# Substitutions in a nanobody against a Helicobacter FeoA-like protein

The target is the ferrous iron transporter FeoA-like domain-containing protein from Helicobacter.

Target sequence: MTLFEGNPNQSYKVCAIHTQDMALKNRLFSMGISKDAKITIDCFTPNKATLAVQVNQTKIALRNTEAQNIIVEAI

Starting nanobody, numbered sequentially along the chain: QVQLVESGGGLVQSGDSLRLSCTASGRSFSDYDLGWYRQAPGKRRELVADIDSDGSTYYADSVKGRFTISRDNTKDTVYLQMNSLKPEDTAVYYCNAFNQYSGANYWGKGTQVTVSS

Modelled complex:
Amino acid sequence: MTLFEGNPNQSYKVCAIHTQDMALKNRLFSMGISKDAKITIDCFTPNKATLAVQVNQTKIALRNTEAQNIIVEAI
Amino acid sequence: QVQLVESGGGLVQSGDSLRLSCTASGRSFSDYDLGWYRQAPGKRRELVADIDSDGSTYYADSVKGRFTISRDNTKDTVYLQMNSLKPEDTAVYYCNAFNQYSGANYWGKGTQVTVSS
Repeated sequence: MTLFEGNPNQSYKVCAIHTQDMALKNRLFSMGISKDAKITIDCFTPNKATLAVQVNQTKIALRNTEAQNIIVEAI
Repeated sequence: QVQLVESGGGLVQSGDSLRLSCTASGRSFSDYDLGWYRQAPGKRRELVADIDSDGSTYYADSVKGRFTISRDNTKDTVYLQMNSLKPEDTAVYYCNAFNQYSGANYWGKGTQVTVSS
């Protein structure tokens, strides 16, 4: 499943980053989003264009298109 | 100490085939995503093909059906078979290795491919 398909207030483990956009890969890794990392979904905006997540005690915002590239499994 | 070395580039005619190779040294790359990028004069570097550590492949739309990426983890080598080459494929082709666990990112020096009409 992708991170975008996850639920608020739930935690996930990153299984893979499925994009060939090197700038996006580097951005995600700079925020701590790497294989095996834990991501907790805080909330989605009402139109689901953006989600707020927590990674390594840091709150970050992801666009829906970015979250669709993050393959996860429930913890 | 880590090196990626490309080979197999050259001057060919439209419709010809070439096979590029990229050999990694200095560590095992079996858990790396391996890929080929290209850059034509005056343009940005663009993805051509990528193969992840699980063997899944991705291709740019402009090369689908003509190019095939493969890897041999016993030789730490990635290949790009380029068939039905067109003049618009002319570029410097770069090998890339990316580790999704650490974000480690390596590039080769590039190999020139020139396709004449």

Every structure and binding outcome described here is a computational prediction, not a measurement.

## 1. Q100->E

Q100->E, in the binder's CDR3, is expected to reduce affinity. The glutamine hydrogen-bonds to the backbone of target I17 and rests against target I17, F29 and K35, while its main chain hydrogen-bonds to that of K35. The glutamate design cannot be placed reliably on the target, perhaps because a charge is costly in these partly nonpolar surroundings. The starting sequence remains the working design.

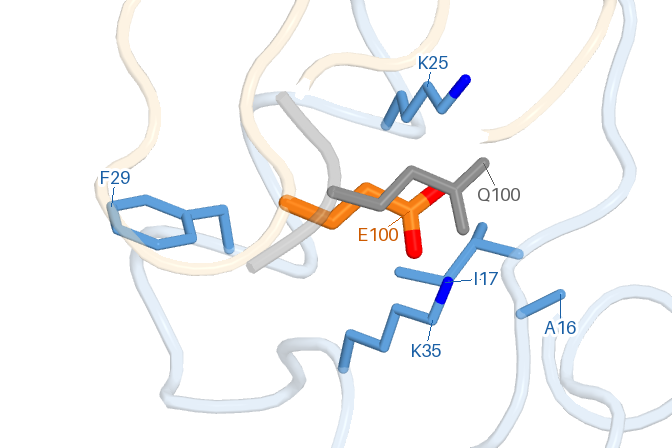
Q100->E near target I17, F29 and K35, with the old side chain in gray, the new one in orange and target residues in blue. Dashes in these pictures mark polar contacts in a single prediction; the text follows the consensus of the predictions, so the two can differ.

## 2. G103->I

Lower affinity is expected from G103->I, also in CDR3. The glycine only grazes F29 on a target helix, and with isoleucine no dependable complex emerges. A bulky side chain may not fit here, or the loop may need glycine's backbone freedom. The glycine stays.

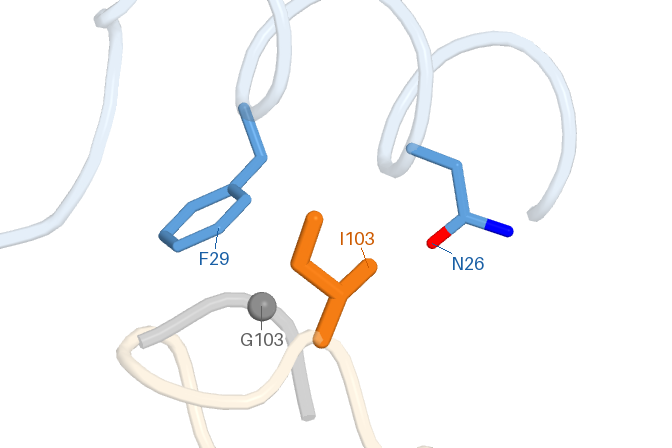
G103->I with target N26 and F29.

## 3. F98->L

The CDR3 substitution F98->L is expected to weaken binding. The phenylalanine lies against M22, K25 and F29 on the target's helical surface. Leucine is also hydrophobic, yet leaves the binding mode uncertain, which suggests that the ring's size and flat shape matter. The working design keeps F98.

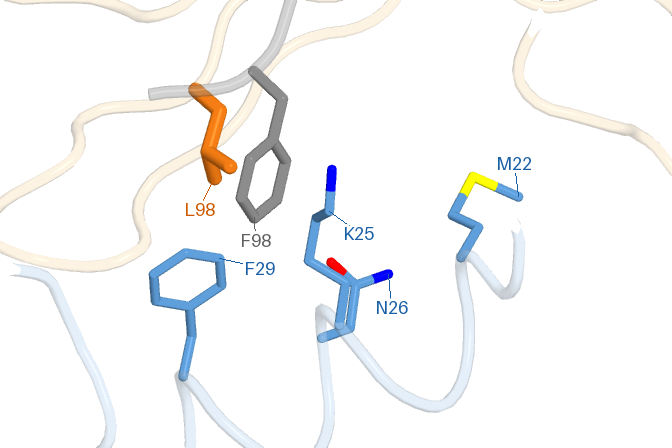
F98->L with target M22, K25, N26 and F29.

## 4. D33->E

In CDR1, D33->E is predicted to reduce affinity. The aspartate forms a salt bridge with target K25. Glutamate carries the same charge on a longer side chain, but gives no trustworthy arrangement of the complex. The extra length may be hard to accommodate, and the aspartate is retained.

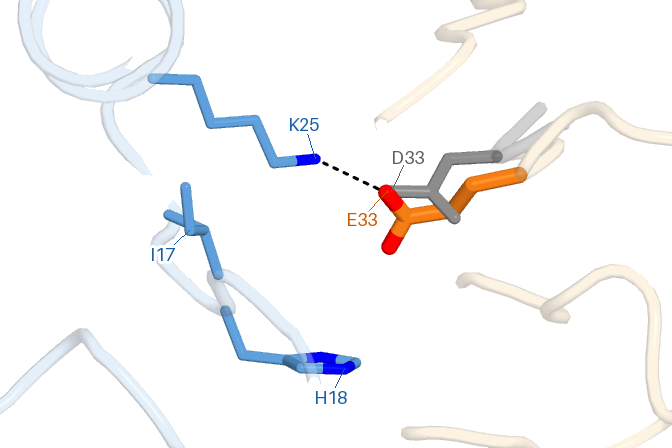
D33->E with target I17, H18 and K25.

## 5. Y58->F

Y58->F, in CDR2, is expected to leave affinity about the same. Either ring leans on Q20 in a target loop, so the tyrosine hydroxyl appears to add little. Elsewhere, binder F98 loses touch with target F29. With no clear gain, the substitution is not adopted.

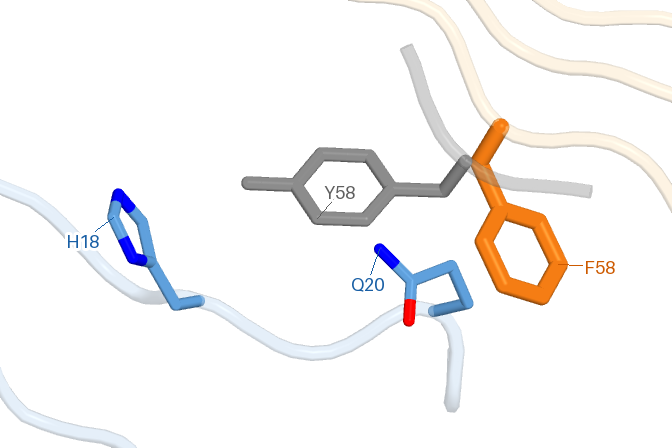
Y58->F with target H18 and Q20.

## 6. Y101->G

Removing a CDR3 side chain with Y101->G is expected to reduce affinity. The tyrosine covers target K35 and D36, and without it the nanobody finds no well-defined position. Glycine offers no replacement surface and may also loosen the loop. The working design is unchanged.

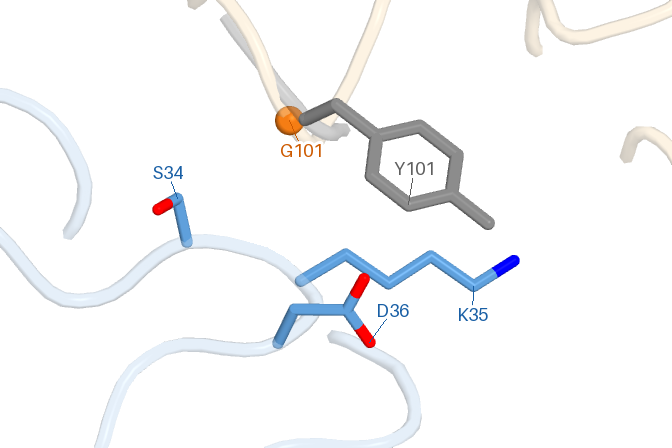
Y101->G, laid onto the earlier design's pose, with target S34, K35 and D36.

## 7. Y101->E

Predicted affinity also falls with Y101->E. Glutamate could in principle pair with target K35, but it gives up the ring that meets K35 and D36 and brings a negative charge near the latter. The resulting complex is too uncertain to interpret, so these remain possible explanations. Y101 stays.

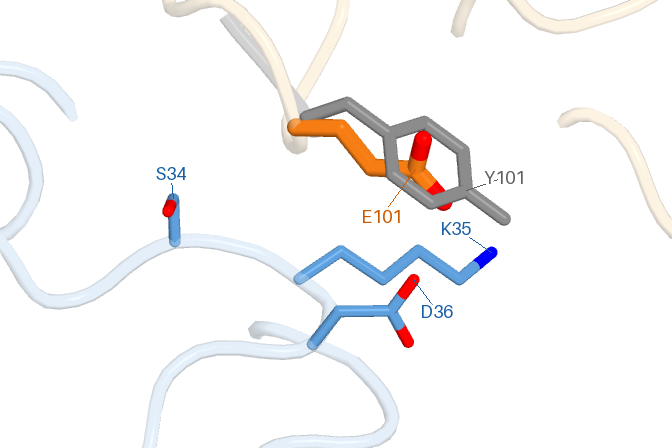
Y101->E, laid onto the earlier design's pose, with target S34, K35 and D36.

## 8. F98->D

F98->D is expected to reduce affinity and is set aside. No reliable complex is predicted. Although target K25 is nearby, a short, charged side chain is probably a poor substitute for a ring that covers target M22, F29 and the lysine itself.

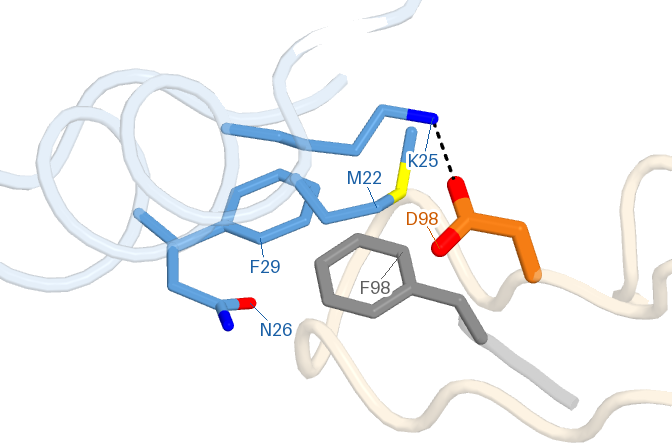
F98->D with target M22, K25, N26 and F29.

## 9. D50->E

D50->E, in CDR2, is expected to enhance affinity. The aspartate makes no consistent contact with the target, whereas glutamate forms a salt bridge with target K25. The added methylene seems to bring a polar group within reach of the lysine. This becomes the working design.

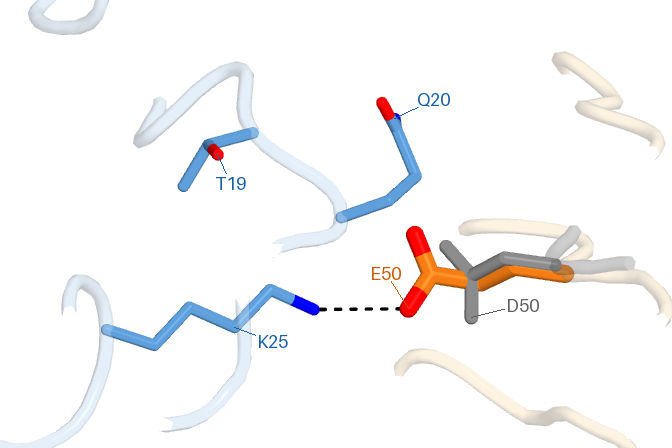
D50->E with target T19, Q20 and K25.

## 10. Q100->L

A large gain in affinity is expected from Q100->L. In the working design, the glutamine touches target I17 and K35 and hydrogen-bonds to the I17 backbone. Leucine gives up that side-chain bond but nestles among target A16, I17, S34 and K35, keeping the main-chain bond with K35. A snug nonpolar fit between strand and loop is plausibly worth more than the lost bond.

Other contacts adjust. Binder Y37 now meets target M22, binder D52 hydrogen-bonds to target H18, and binder Y58 switches from target Q20 to H18. Binder D33 loses its salt bridge with target K25, and binder Y101 no longer reaches target D36. The working design now carries E50 and L100.

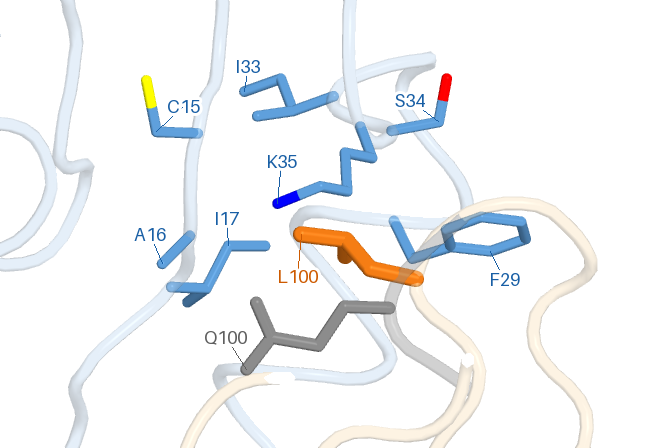
Q100->L with target A16, I17, F29, S34 and K35.

## 11. Y101->I

Y101->I is expected to reduce affinity sharply. The tyrosine still lies against target K35, and the isoleucine design has no settled placement. Hydrophobicity alone seems insufficient: a flat ring may cover the lysine's long side chain better than a branched group can. The tyrosine is kept.

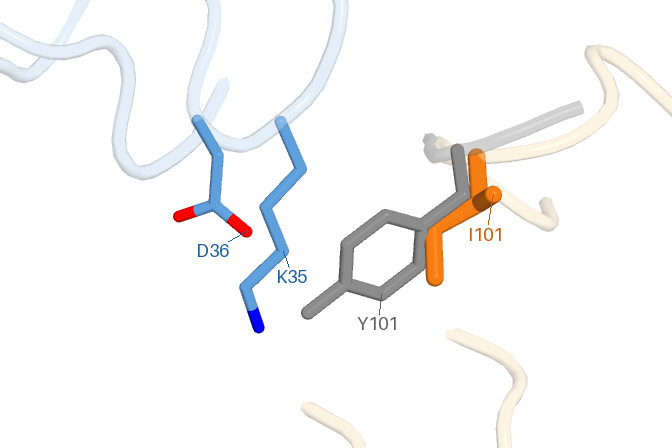
Y101->I with target K35 and D36.

## 12. S53->A and F98->W

Together, S53->A in CDR2 and F98->W in CDR3 are expected to weaken binding greatly. The serine only brushes target K35, while the phenylalanine sits against target M22 and K25. With both replaced, no credible complex forms. Tryptophan may be too large, but its effect cannot be separated from that of the alanine. Neither is carried forward.

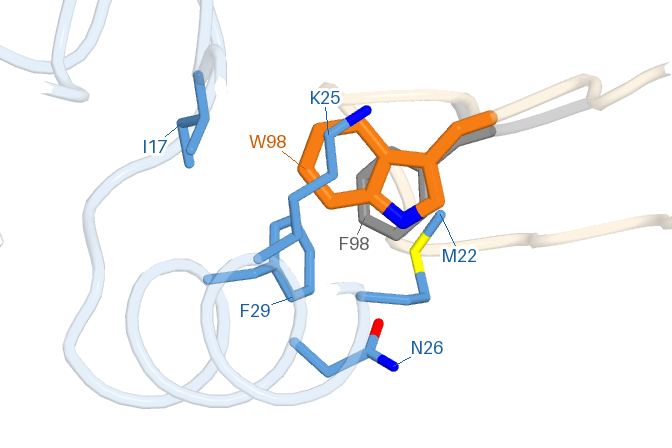
F98->W with target I17, M22, K25, N26 and F29.

## 13. D33->E

Made in the current working design, D33->E is expected to reduce affinity substantially. The aspartate now has only marginal contact with target K25, and glutamate restores a salt bridge, so the contacts do not explain the loss. One possibility is crowding around a lysine already paired with binder E50, although the substitution also fared poorly before E50 was present. D33 stays.

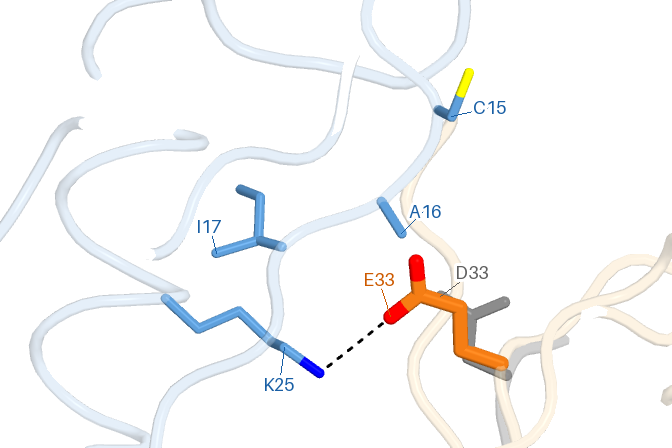
D33->E with target A16, I17 and K25.

## 14. G103->L

For G103->L, the expectation is a steep drop in affinity. Leucine might seem a natural partner for target F29, which the glycine just skims, but the design cannot be positioned with any certainty. As with isoleucine, lack of room or a changed loop shape could be responsible. The substitution is dropped.

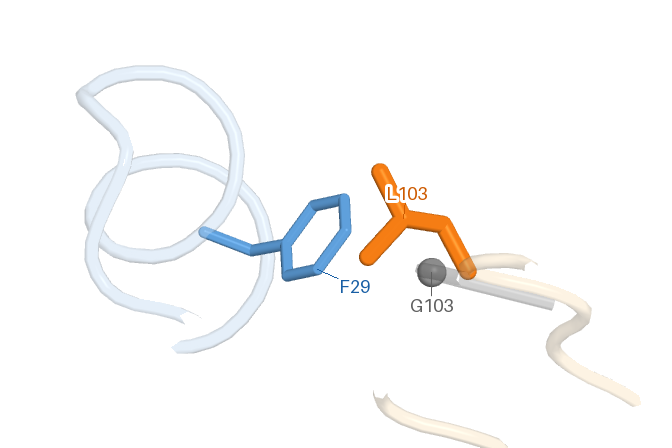
G103->L, laid onto the earlier design's pose, with target F29.

## 15. E50->L

E50->L is expected to reduce affinity markedly. It removes the salt bridge with target K25, and the complex becomes poorly defined. Leucine can neither pair with a charge nor form side-chain hydrogen bonds, so this position probably needs a polar tip. The working design retains E50.

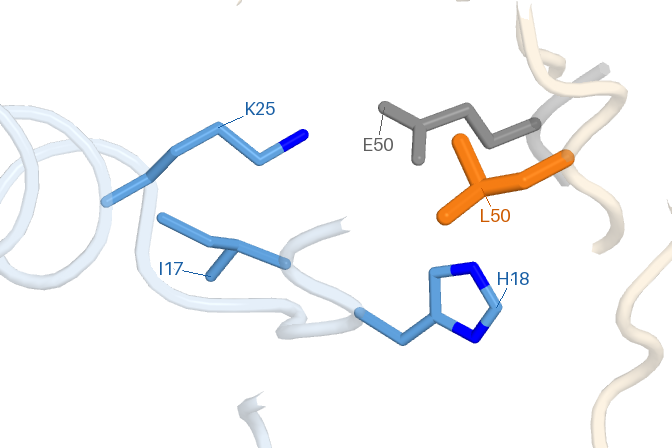
E50->L with target I17, H18 and K25.

## 16. F98->I and L100->M

Much lower affinity is expected when F98->I is combined with L100->M. The nanobody shifts on the target. Isoleucine touches target M22 and F29, where phenylalanine touched M22 and K25. Methionine keeps leucine's contacts with target I17 and K35, including the main-chain bond, but trades A16 and S34 for F29.

Binder D33 regains its salt bridge with target K25, binder D54 hydrogen-bonds to target H18, and binder Y58 returns from H18 to Q20. Binder W107 loses target M22. The new polar contacts apparently do not compensate for the altered packing, though neither substitution can be blamed alone. Both are discarded.

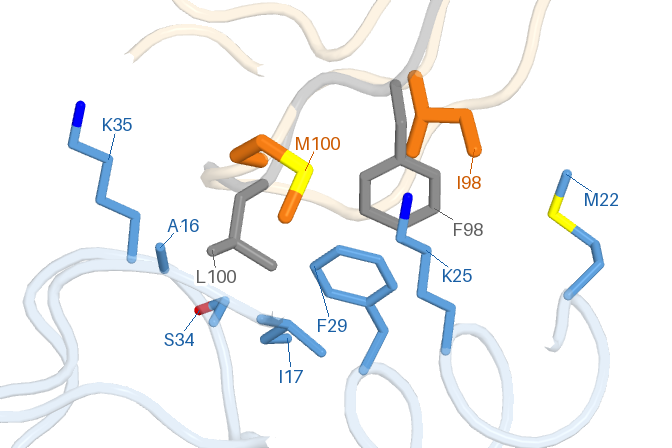
L100->M and F98->I with target A16, I17, M22, K25, F29, S34 and K35.

## 17. Y101->V

Y101->V is predicted to reduce affinity by a wide margin. Valine replaces the ring beside target K35 with a short, branched group, and no convincing binding mode remains. Like the results for glycine, glutamate and isoleucine, this suggests that the broad tyrosine side chain is hard to replace. It stays in the working design.

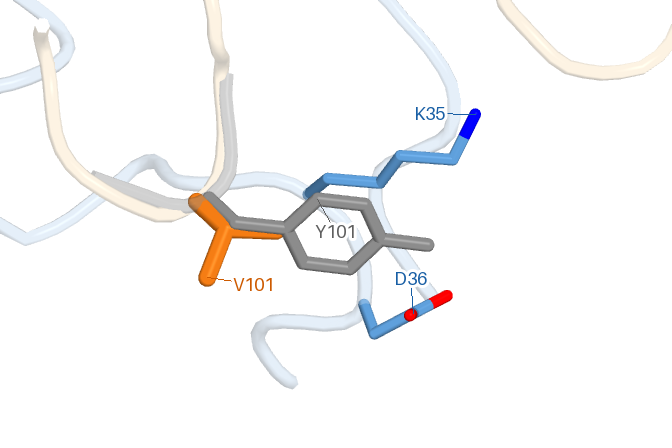
Y101->V with target K35 and D36.

## 18. E50->Q and S102->T

The pair E50->Q and S102->T is expected to enhance affinity. Glutamine exchanges the salt bridge for hydrogen bonds to target K25 and the backbone of target I17. Its amide can both donate and accept hydrogen bonds, which may suit a spot between a lysine and exposed backbone. In CDR3, threonine only grazes target F29, as serine did. The visible change is at position 50, but neither substitution is tested alone, so the gain belongs to the pair. Both enter the working design.

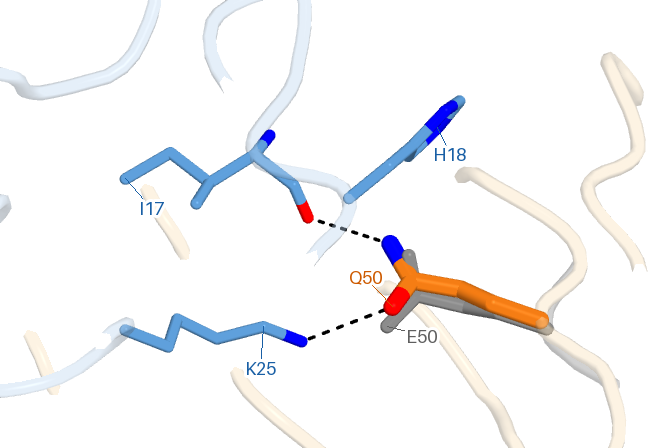
E50->Q with target I17, H18 and K25.

## 19. F98->D and Y101->K

Combining F98->D with Y101->K is expected to reduce affinity severely. Charged side chains replace the phenylalanine against target M22 and K25 and the tyrosine against target K35, leaving no reliably predicted complex. Aspartate at 98 was already unfavorable alone, and the new lysine may be repelled by target K35, though its share is unknown. Neither substitution is kept.

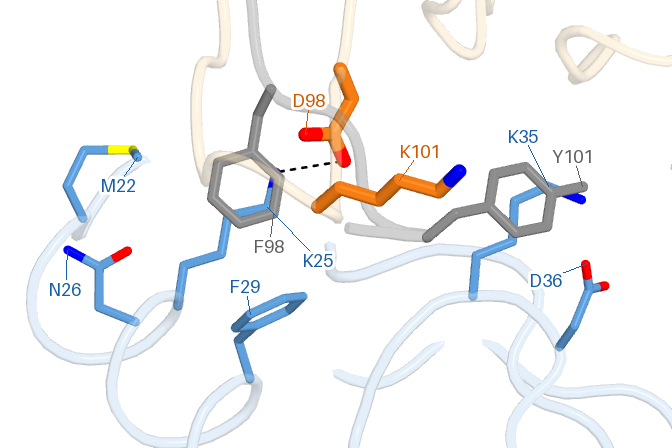
F98->D and Y101->K with target M22, K25, F29, K35 and D36.

## The resulting design

The best design overall is design 18, which differs from the start by D50->Q, Q100->L and S102->T. Its interface is modelled with confidence, and its predicted affinity is far higher than that of the starting nanobody.

Final sequence: QVQLVESGGGLVQSGDSLRLSCTASGRSFSDYDLGWYRQAPGKRRELVAQIDSDGSTYYADSVKGRFTISRDNTKDTVYLQMNSLKPEDTAVYYCNAFNLYTGANYWGKGTQVTVSS

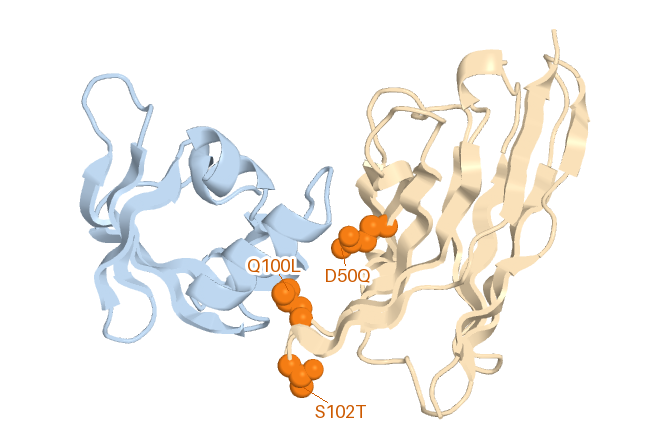
The whole final complex, with the target in pale blue, the binder in pale orange and the side chains that differ from the start as orange spheres.

## What this target wants from a binder

The predictions favor leucine at binder position 100, fitted among target A16, I17, S34 and K35 and held by a main-chain hydrogen bond to K35. On either side they favor the original aromatic residues: F98 against target M22 and K25, and Y101 along target K35. At binder position 50, they favor a polar side chain long enough to reach target K25, either glutamate or, in the best design and alongside T102, glutamine that also bonds to the target I17 backbone.

Around this core, binder Y37, N105 and W107 gather on target M22, binder D52 and Y58 engage target H18, and binder L47 lies against target T19 and Q20, with a main-chain bond to Q20. Of these positions only 58 was varied, and phenylalanine there was about neutral in the starting design.

The predictions argue against glutamate at binder position 100 or 33, leucine at 50, bulky replacements for G103, and giving up the rings at 98 and 101. An added salt bridge is no guarantee of higher predicted affinity: this surface appears to reward well-fitted nonpolar side chains, supported by polar groups of suitable length.